# Nanobody design against an actinomycete acyl-CoA thioester hydrolase

The starting design is a nanobody (VHH) that lies across a helical face of an acyl-CoA thioester hydrolase from Actinomycetes. All structures and outcomes here are computed, and none has been tested experimentally. Residues are numbered sequentially along each chain, not by an antibody scheme.

Target: MARFTTDVALRWSDMDVFGHVNNNKFMVLLEEARVAMMFDTAEAAGITGFREGVVVARHEVDFLLPVTVPAETRVEVWIERIGNSSFTFAYELFANDKLALKARSVMVPFNTETQRPRRVTAAERDFLERWTD

Starting nanobody: DVQLQASGGGSVQAGGSLRLSCVASQNVEDIFMMGWYRQVPGSQRERVALIGSSLISYAGSVEGRFTISRDNAKNSIYLQMNNLKPEDSAVYYCRAYKGGFYWGQGTQVTVSS

In CDR1, F32 and M33 rest on the target helix running from E31 to F39. CDR2 hydrogen-bonds to target E32, K25, D7 and A9. In CDR3, Y97 and F101 lie against target F39, while R95 forms a salt bridge with target E43. Framework residues Y37 and R47 engage target D40, and W103 hydrogen-bonds to target E43.

## 1. A96I

Predicted binding is reduced by A96I in CDR3. The alanine only grazes target F39, and with isoleucine the nanobody cannot be placed reliably. The branched side chain may disturb the base of the loop, but so marginal a contact does not explain the loss.

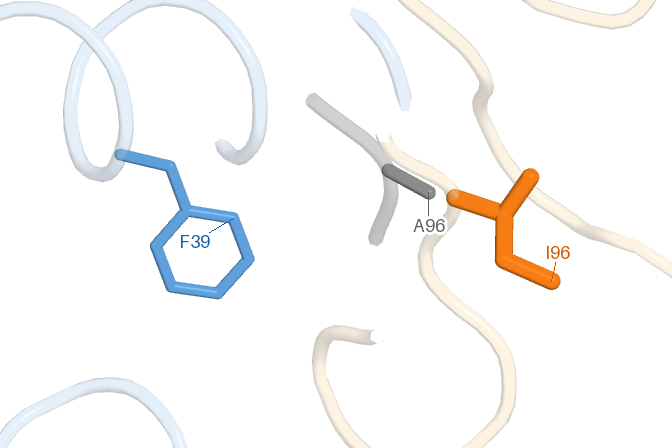
A96I beside target F39, with the old side chain in gray, the new one in orange and the target in blue. These views use one predicted model apiece and draw its polar contacts as dashes; the text counts only contacts that most of the models share.

## 2. S53Y, L55M, F101L

Together, S53Y, L55M and F101L have a negative predicted effect. In CDR2, S53 hydrogen-bonds to target E32 and L55 lies against target T6, E32 and A36, while F101 covers target F39 and R51. The variant has no dependable pose, and the loss cannot be assigned to one substitution.

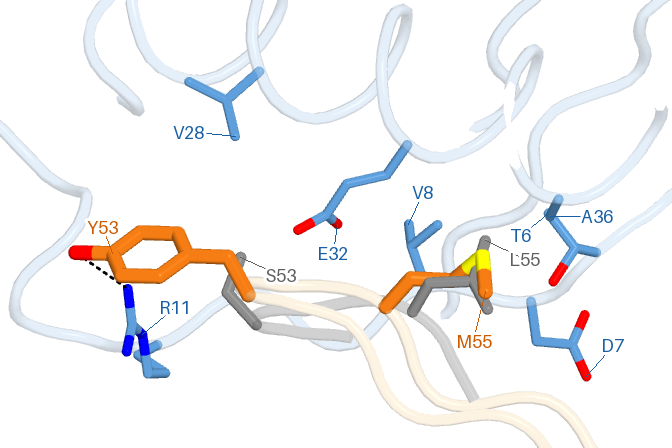
L55M and S53Y near target T6, V28, E32 and A36.

## 3. S53G, I56Y

With S53G and I56Y in CDR2, predicted binding is essentially unchanged. Glycine loses the serine's side-chain hydrogen bond to target E32 but keeps the backbone one. Y56 retains the backbone pairing with target D7, adds a backbone hydrogen bond to target T6 and touches target A9. Either the changes offset each other or neither matters much, and the starting design stays.

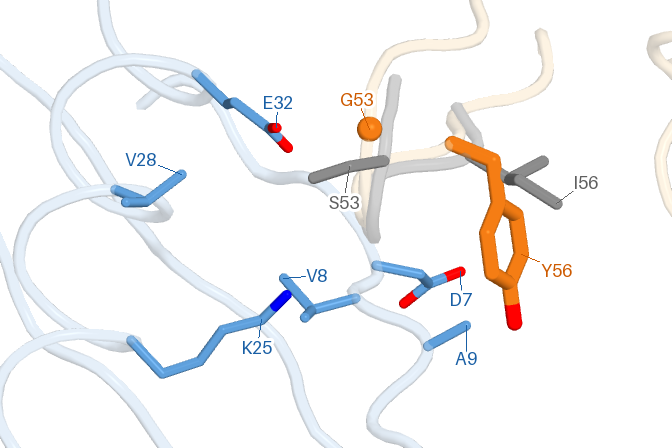
I56Y and S53G with target D7, A9 and E32.

## 4. M33R, S57T, G100Q

Predicted binding is sharply reduced by M33R, S57T and G100Q, and no reliable pose emerges. Binder S57 and G100 are peripheral, whereas M33 sits against target E32, A36 and F39. A charge in that largely nonpolar spot is a plausible cause, though it is not tested alone.

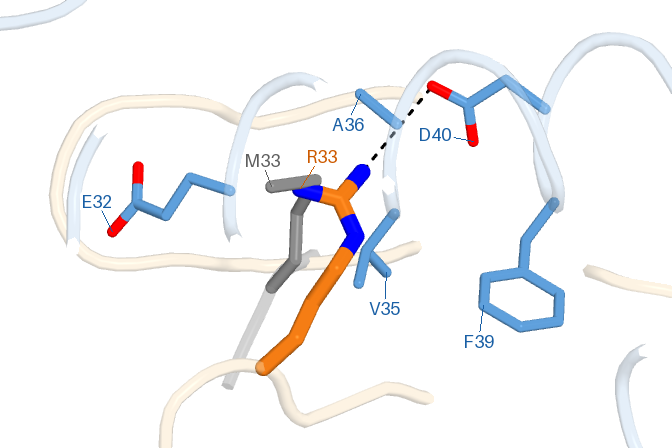
M33R facing target E32, V35, A36 and F39.

## 5. L55F

L55F alone has a negative predicted effect. The leucine fits among target T6, E32 and A36, with its backbone bonded to E32. Phenylalanine leaves the pose uncertain, which suggests that a rigid ring is too bulky between the target's strand and helix.

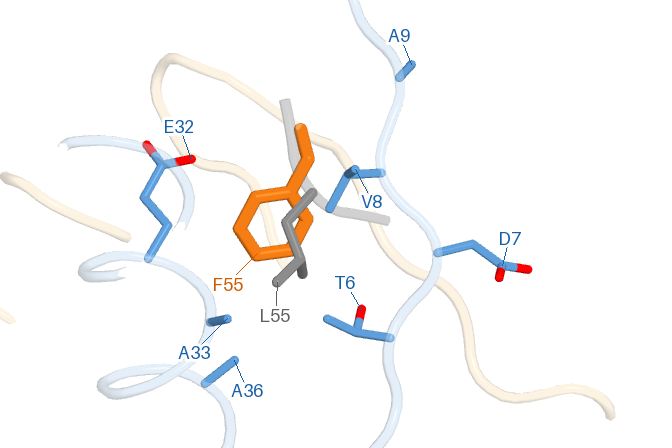
L55F among target T6, E32 and A36.

## 6. F32W, R95Q, Y97L

The predicted effect of F32W, R95Q and Y97L is strongly negative. They enlarge the CDR1 ring against target E31, E32 and V35, remove the charge paired with target E43, and take away the CDR3 ring over target V35 and F39. With no trustworthy pose, their contributions cannot be separated.

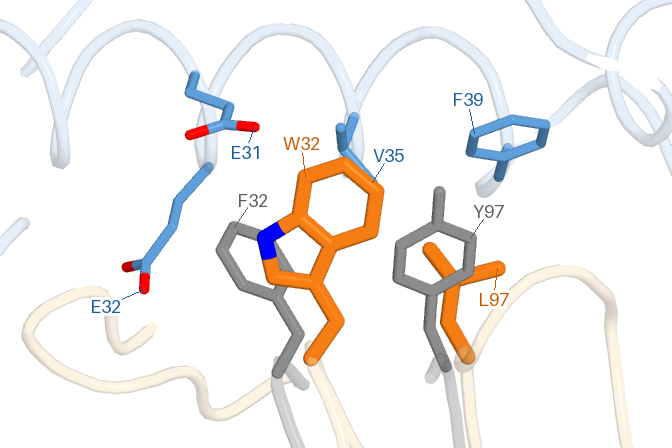
F32W and Y97L along target E31, E32, V35 and F39.

## 7. S53I

S53I improves predicted binding and gives the best design so far. Isoleucine gives up the side-chain hydrogen bond to target E32 and keeps the backbone one, so the hydroxyl appears dispensable. Binder M33 gains contact with target V35, while L55 loses target A36. The isoleucine makes no new contact itself, so the benefit may come from a small shift in seating.

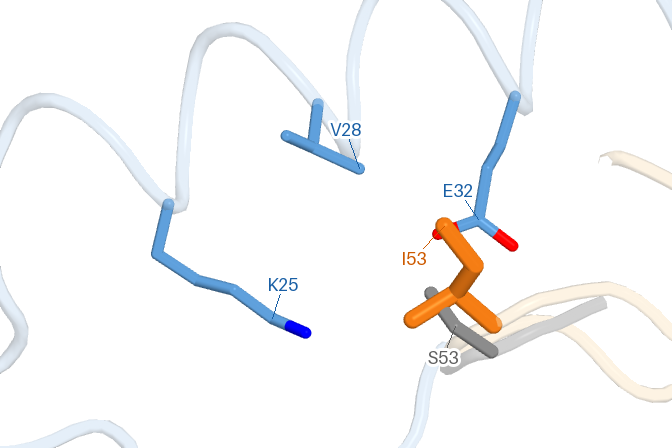
S53I near target K25, V28 and E32.

## 8. Y97K

Against the S53I design, Y97K greatly reduces predicted binding. The tyrosine spans target V35 and F39, but lysine reaches only V35. Binder Y37 also loses its contact with F39, and W103 no longer presses against target E43. A flexible, charged chain is probably a poor replacement for a broad ring on this hydrophobic patch.

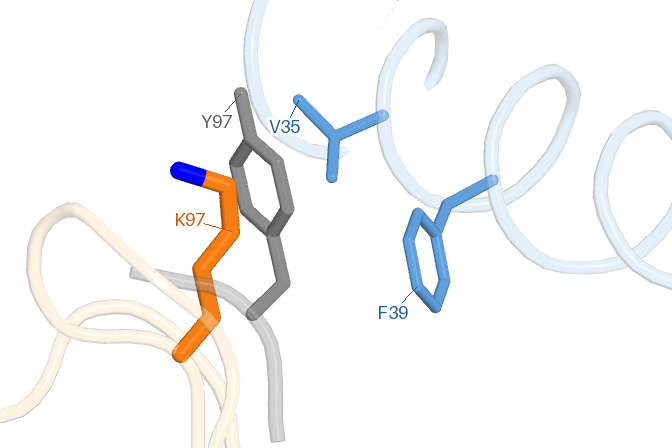
Y97K over target V35 and F39.

## 9. L50V, I53T, S54I

Combining L50V, I53T and S54I in CDR2 has a negative predicted effect. L50 contacts target A36 and F39, whereas the shorter valine only brushes F39. T53 restores a side-chain hydrogen bond to target E32, and I54 trades the bond to target K25 for nonpolar contact with K25, V28 and L29. These additions may fail to offset the packing lost at position 50 and in the framework.

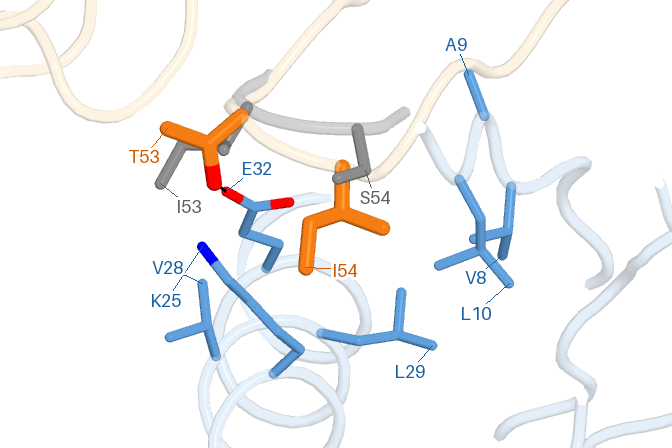
S54I and I53T with target K25, V28, L29 and E32.

## 10. I53D, S54M, R95I

Predicted binding is improved by I53D, S54M and R95I, and this becomes the best design so far. The D53 backbone bonds to target R11 as well as E32. M54 gives up hydrogen bonds to target A9 and K25 and stretches across target D14, K25, V28, L29 and E32. I95 rests against target F39, where arginine bonded to the backbone, and binder F101 gains target M38 and E43. Greater nonpolar coverage is a likely explanation, though no single substitution can take the credit.

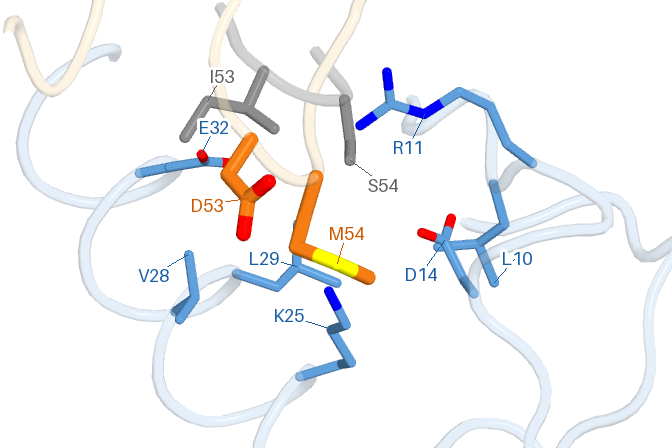
S54M and I53D among target R11, D14, K25, V28, L29 and E32.

## 11. D53I, G100L

D53I with G100L has a positive predicted effect, and both carry forward into the best design so far. I53 loses the bond to target R11, keeps its backbone bond to target E32 and now touches target V28. In CDR3, L100 reaches target E52, where glycine made no lasting contact. Either added contact could account for the gain.

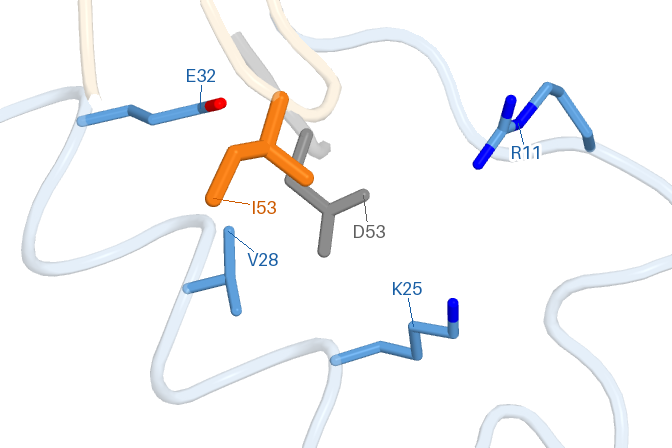
D53I beside target R11, V28 and E32.

## 12. I95V, Y97W, F101L

Predicted binding is much reduced by I95V, Y97W and F101L in CDR3. V95 no longer reaches target F39, and L101 keeps F39 but loses target M38 and E43. W97 covers target V35 and F39 as tyrosine did, while binder W103 loses F39. Thinner packing around F39 is the likely cost.

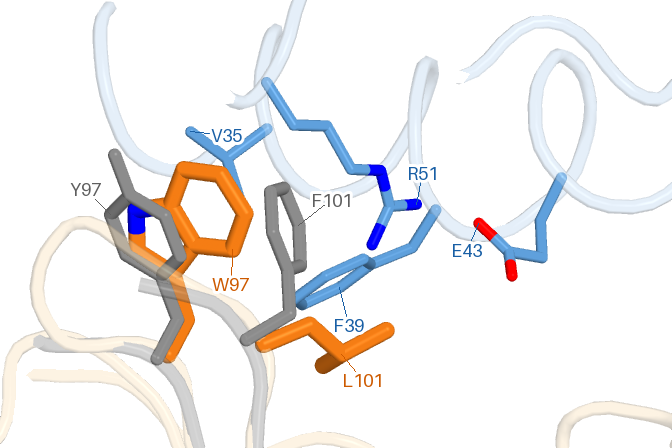
F101L and Y97W near target V35, F39 and E43, with the old binder laid onto the new pose.

## 13. F32R, Y97D

F32R and Y97D have a large negative predicted effect. R32 forms a salt bridge with target E31 but abandons the ring's packing against target V28, E31 and E32. D97 still touches target V35 and F39, placing a carboxylate on hydrophobic surface, and binder W103 loses its hydrogen bond to target E43. The new ion pair seems unable to compensate for the missing rings.

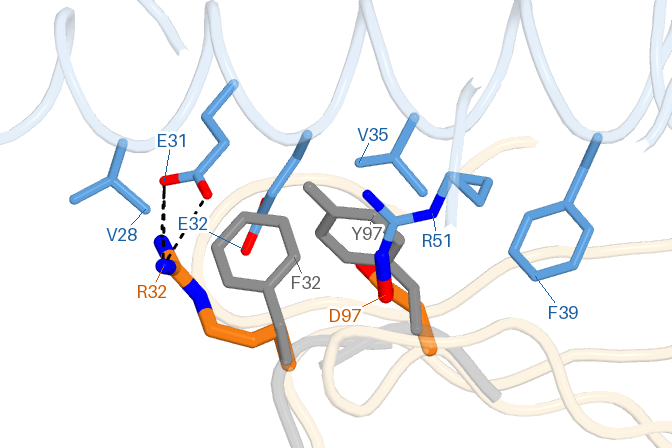
F32R and Y97D along target V28, E31, V35 and F39.

## 14. F101A

F101A by itself reduces predicted binding substantially. Phenylalanine spans target M38, F39 and E43, while alanine retains only F39. Binder W103 also loses its hydrogen bond to E43, so the ring may both cover surface and steady its neighbors.

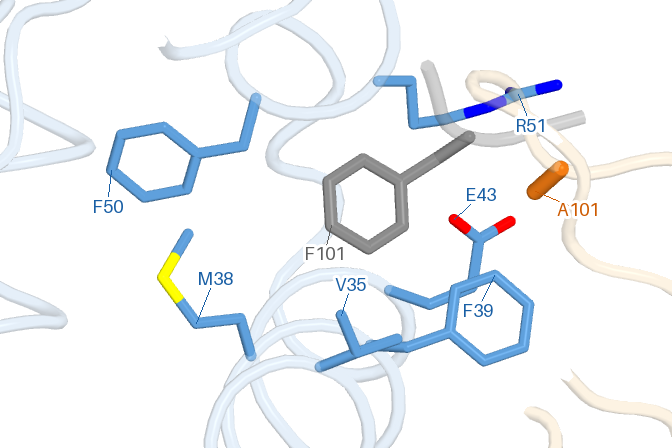
F101A beside target M38, F39 and E43.

## 15. M33V, L55Y, F101Q

For M33V, L55Y and F101Q, the predicted effect is strongly negative and the pose is unresolved. They shorten a side chain against target E32 and V35, add a ring beside target E32, and put a polar group by target M38 and F39. The loss is consistent with the single substitutions at 55 and 101, and says little about M33V.

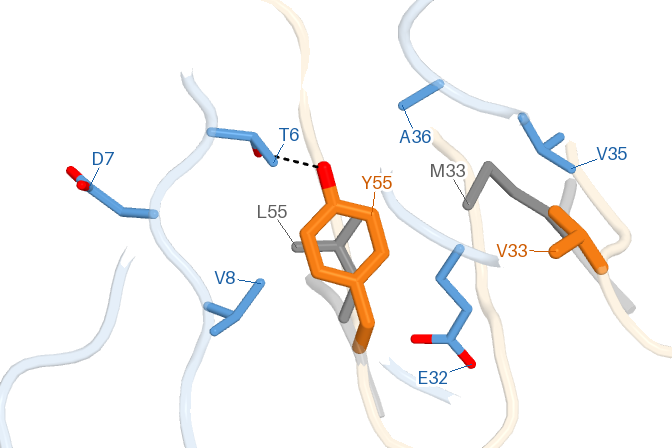
L55Y and M33V near target T6, E32, V35 and A36.

## 16. F101I

Predicted binding is greatly reduced by F101I. Isoleucine keeps target F39 and E43 but misses M38, and binder M33 loses target V35. Hydrophobicity alone appears insufficient at 101, where the ring's reach and flat shape probably matter.

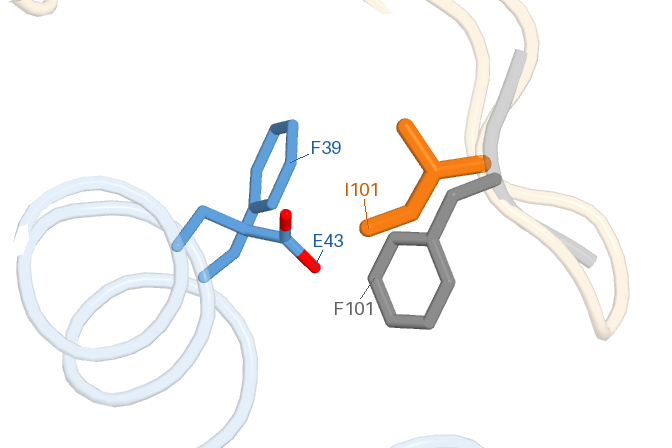
F101I with target F39 and E43, the old binder laid onto the new pose.

## 17. M54W, Y97I

M54W and Y97I together have a strongly negative predicted effect, with no credible pose. Tryptophan replaces a flexible chain fitted against target K25, V28 and L29, and isoleucine removes the ring over target V35 and F39. Either could be responsible.

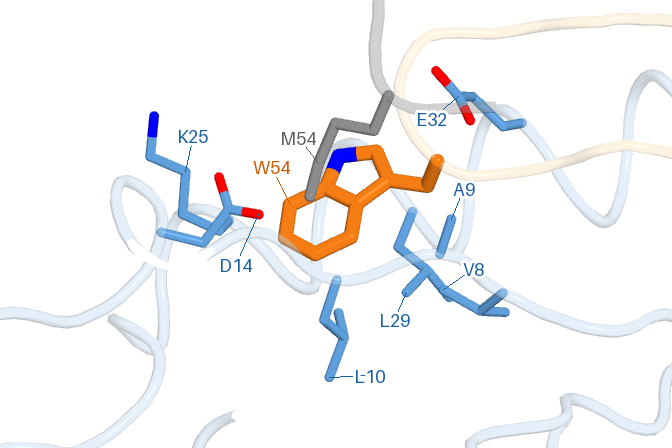
M54W near target K25, L29 and E32.

## The resulting design and what the target favors

The best design overall is variant 11, which carries S53I, S54M, R95I and G100L. Its predicted binding is far better than that of the start, although confidence in the modelled interface is only moderate.

Final nanobody: DVQLQASGGGSVQAGGSLRLSCVASQNVEDIFMMGWYRQVPGSQRERVALIGIMLISYAGSVEGRFTISRDNAKNSIYLQMNNLKPEDSAVYYCIAYKGLFYWGQGTQVTVSS

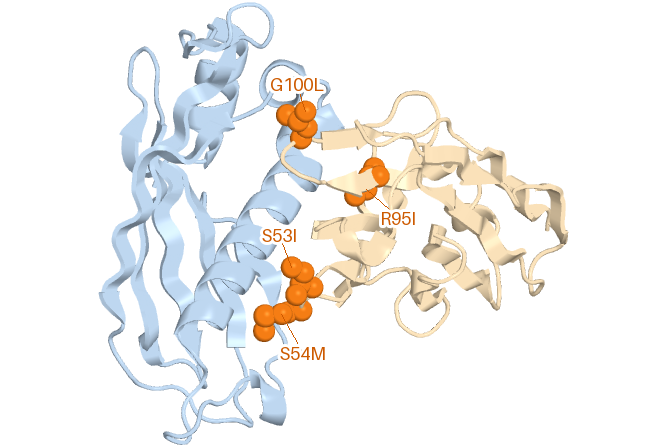
The final complex, with the target in pale blue, the binder in pale orange and the side chains that differ from the start as orange spheres.

The predictions favor hydrophobic coverage of target V35, M38 and F39, with aromatic rings at binder 97 and 101. Single substitutions support Y97 and F101 most directly. I95 and L100 extend this surface, but each arrives alongside other changes.

Around target K25, V28 and L29, the favored design uses aliphatic I53 and flexible M54, with F32 and M33 further along the helix. Target E32 is held by the backbone of binder 53 to 55, and needs no side-chain hydrogen bond from 53. At the acidic edge, Y37 and R47 pair with target D40 and W103 with target E43, although those binder positions are never varied.

The predictions argue against lysine at 97, smaller aliphatic residues at 101, phenylalanine at 55 and isoleucine at 96. Despite the acidic target surface, variants that put charges at binder 32, 33 or 97 all fare poorly, so preserving nonpolar packing looks more promising than adding salt bridges.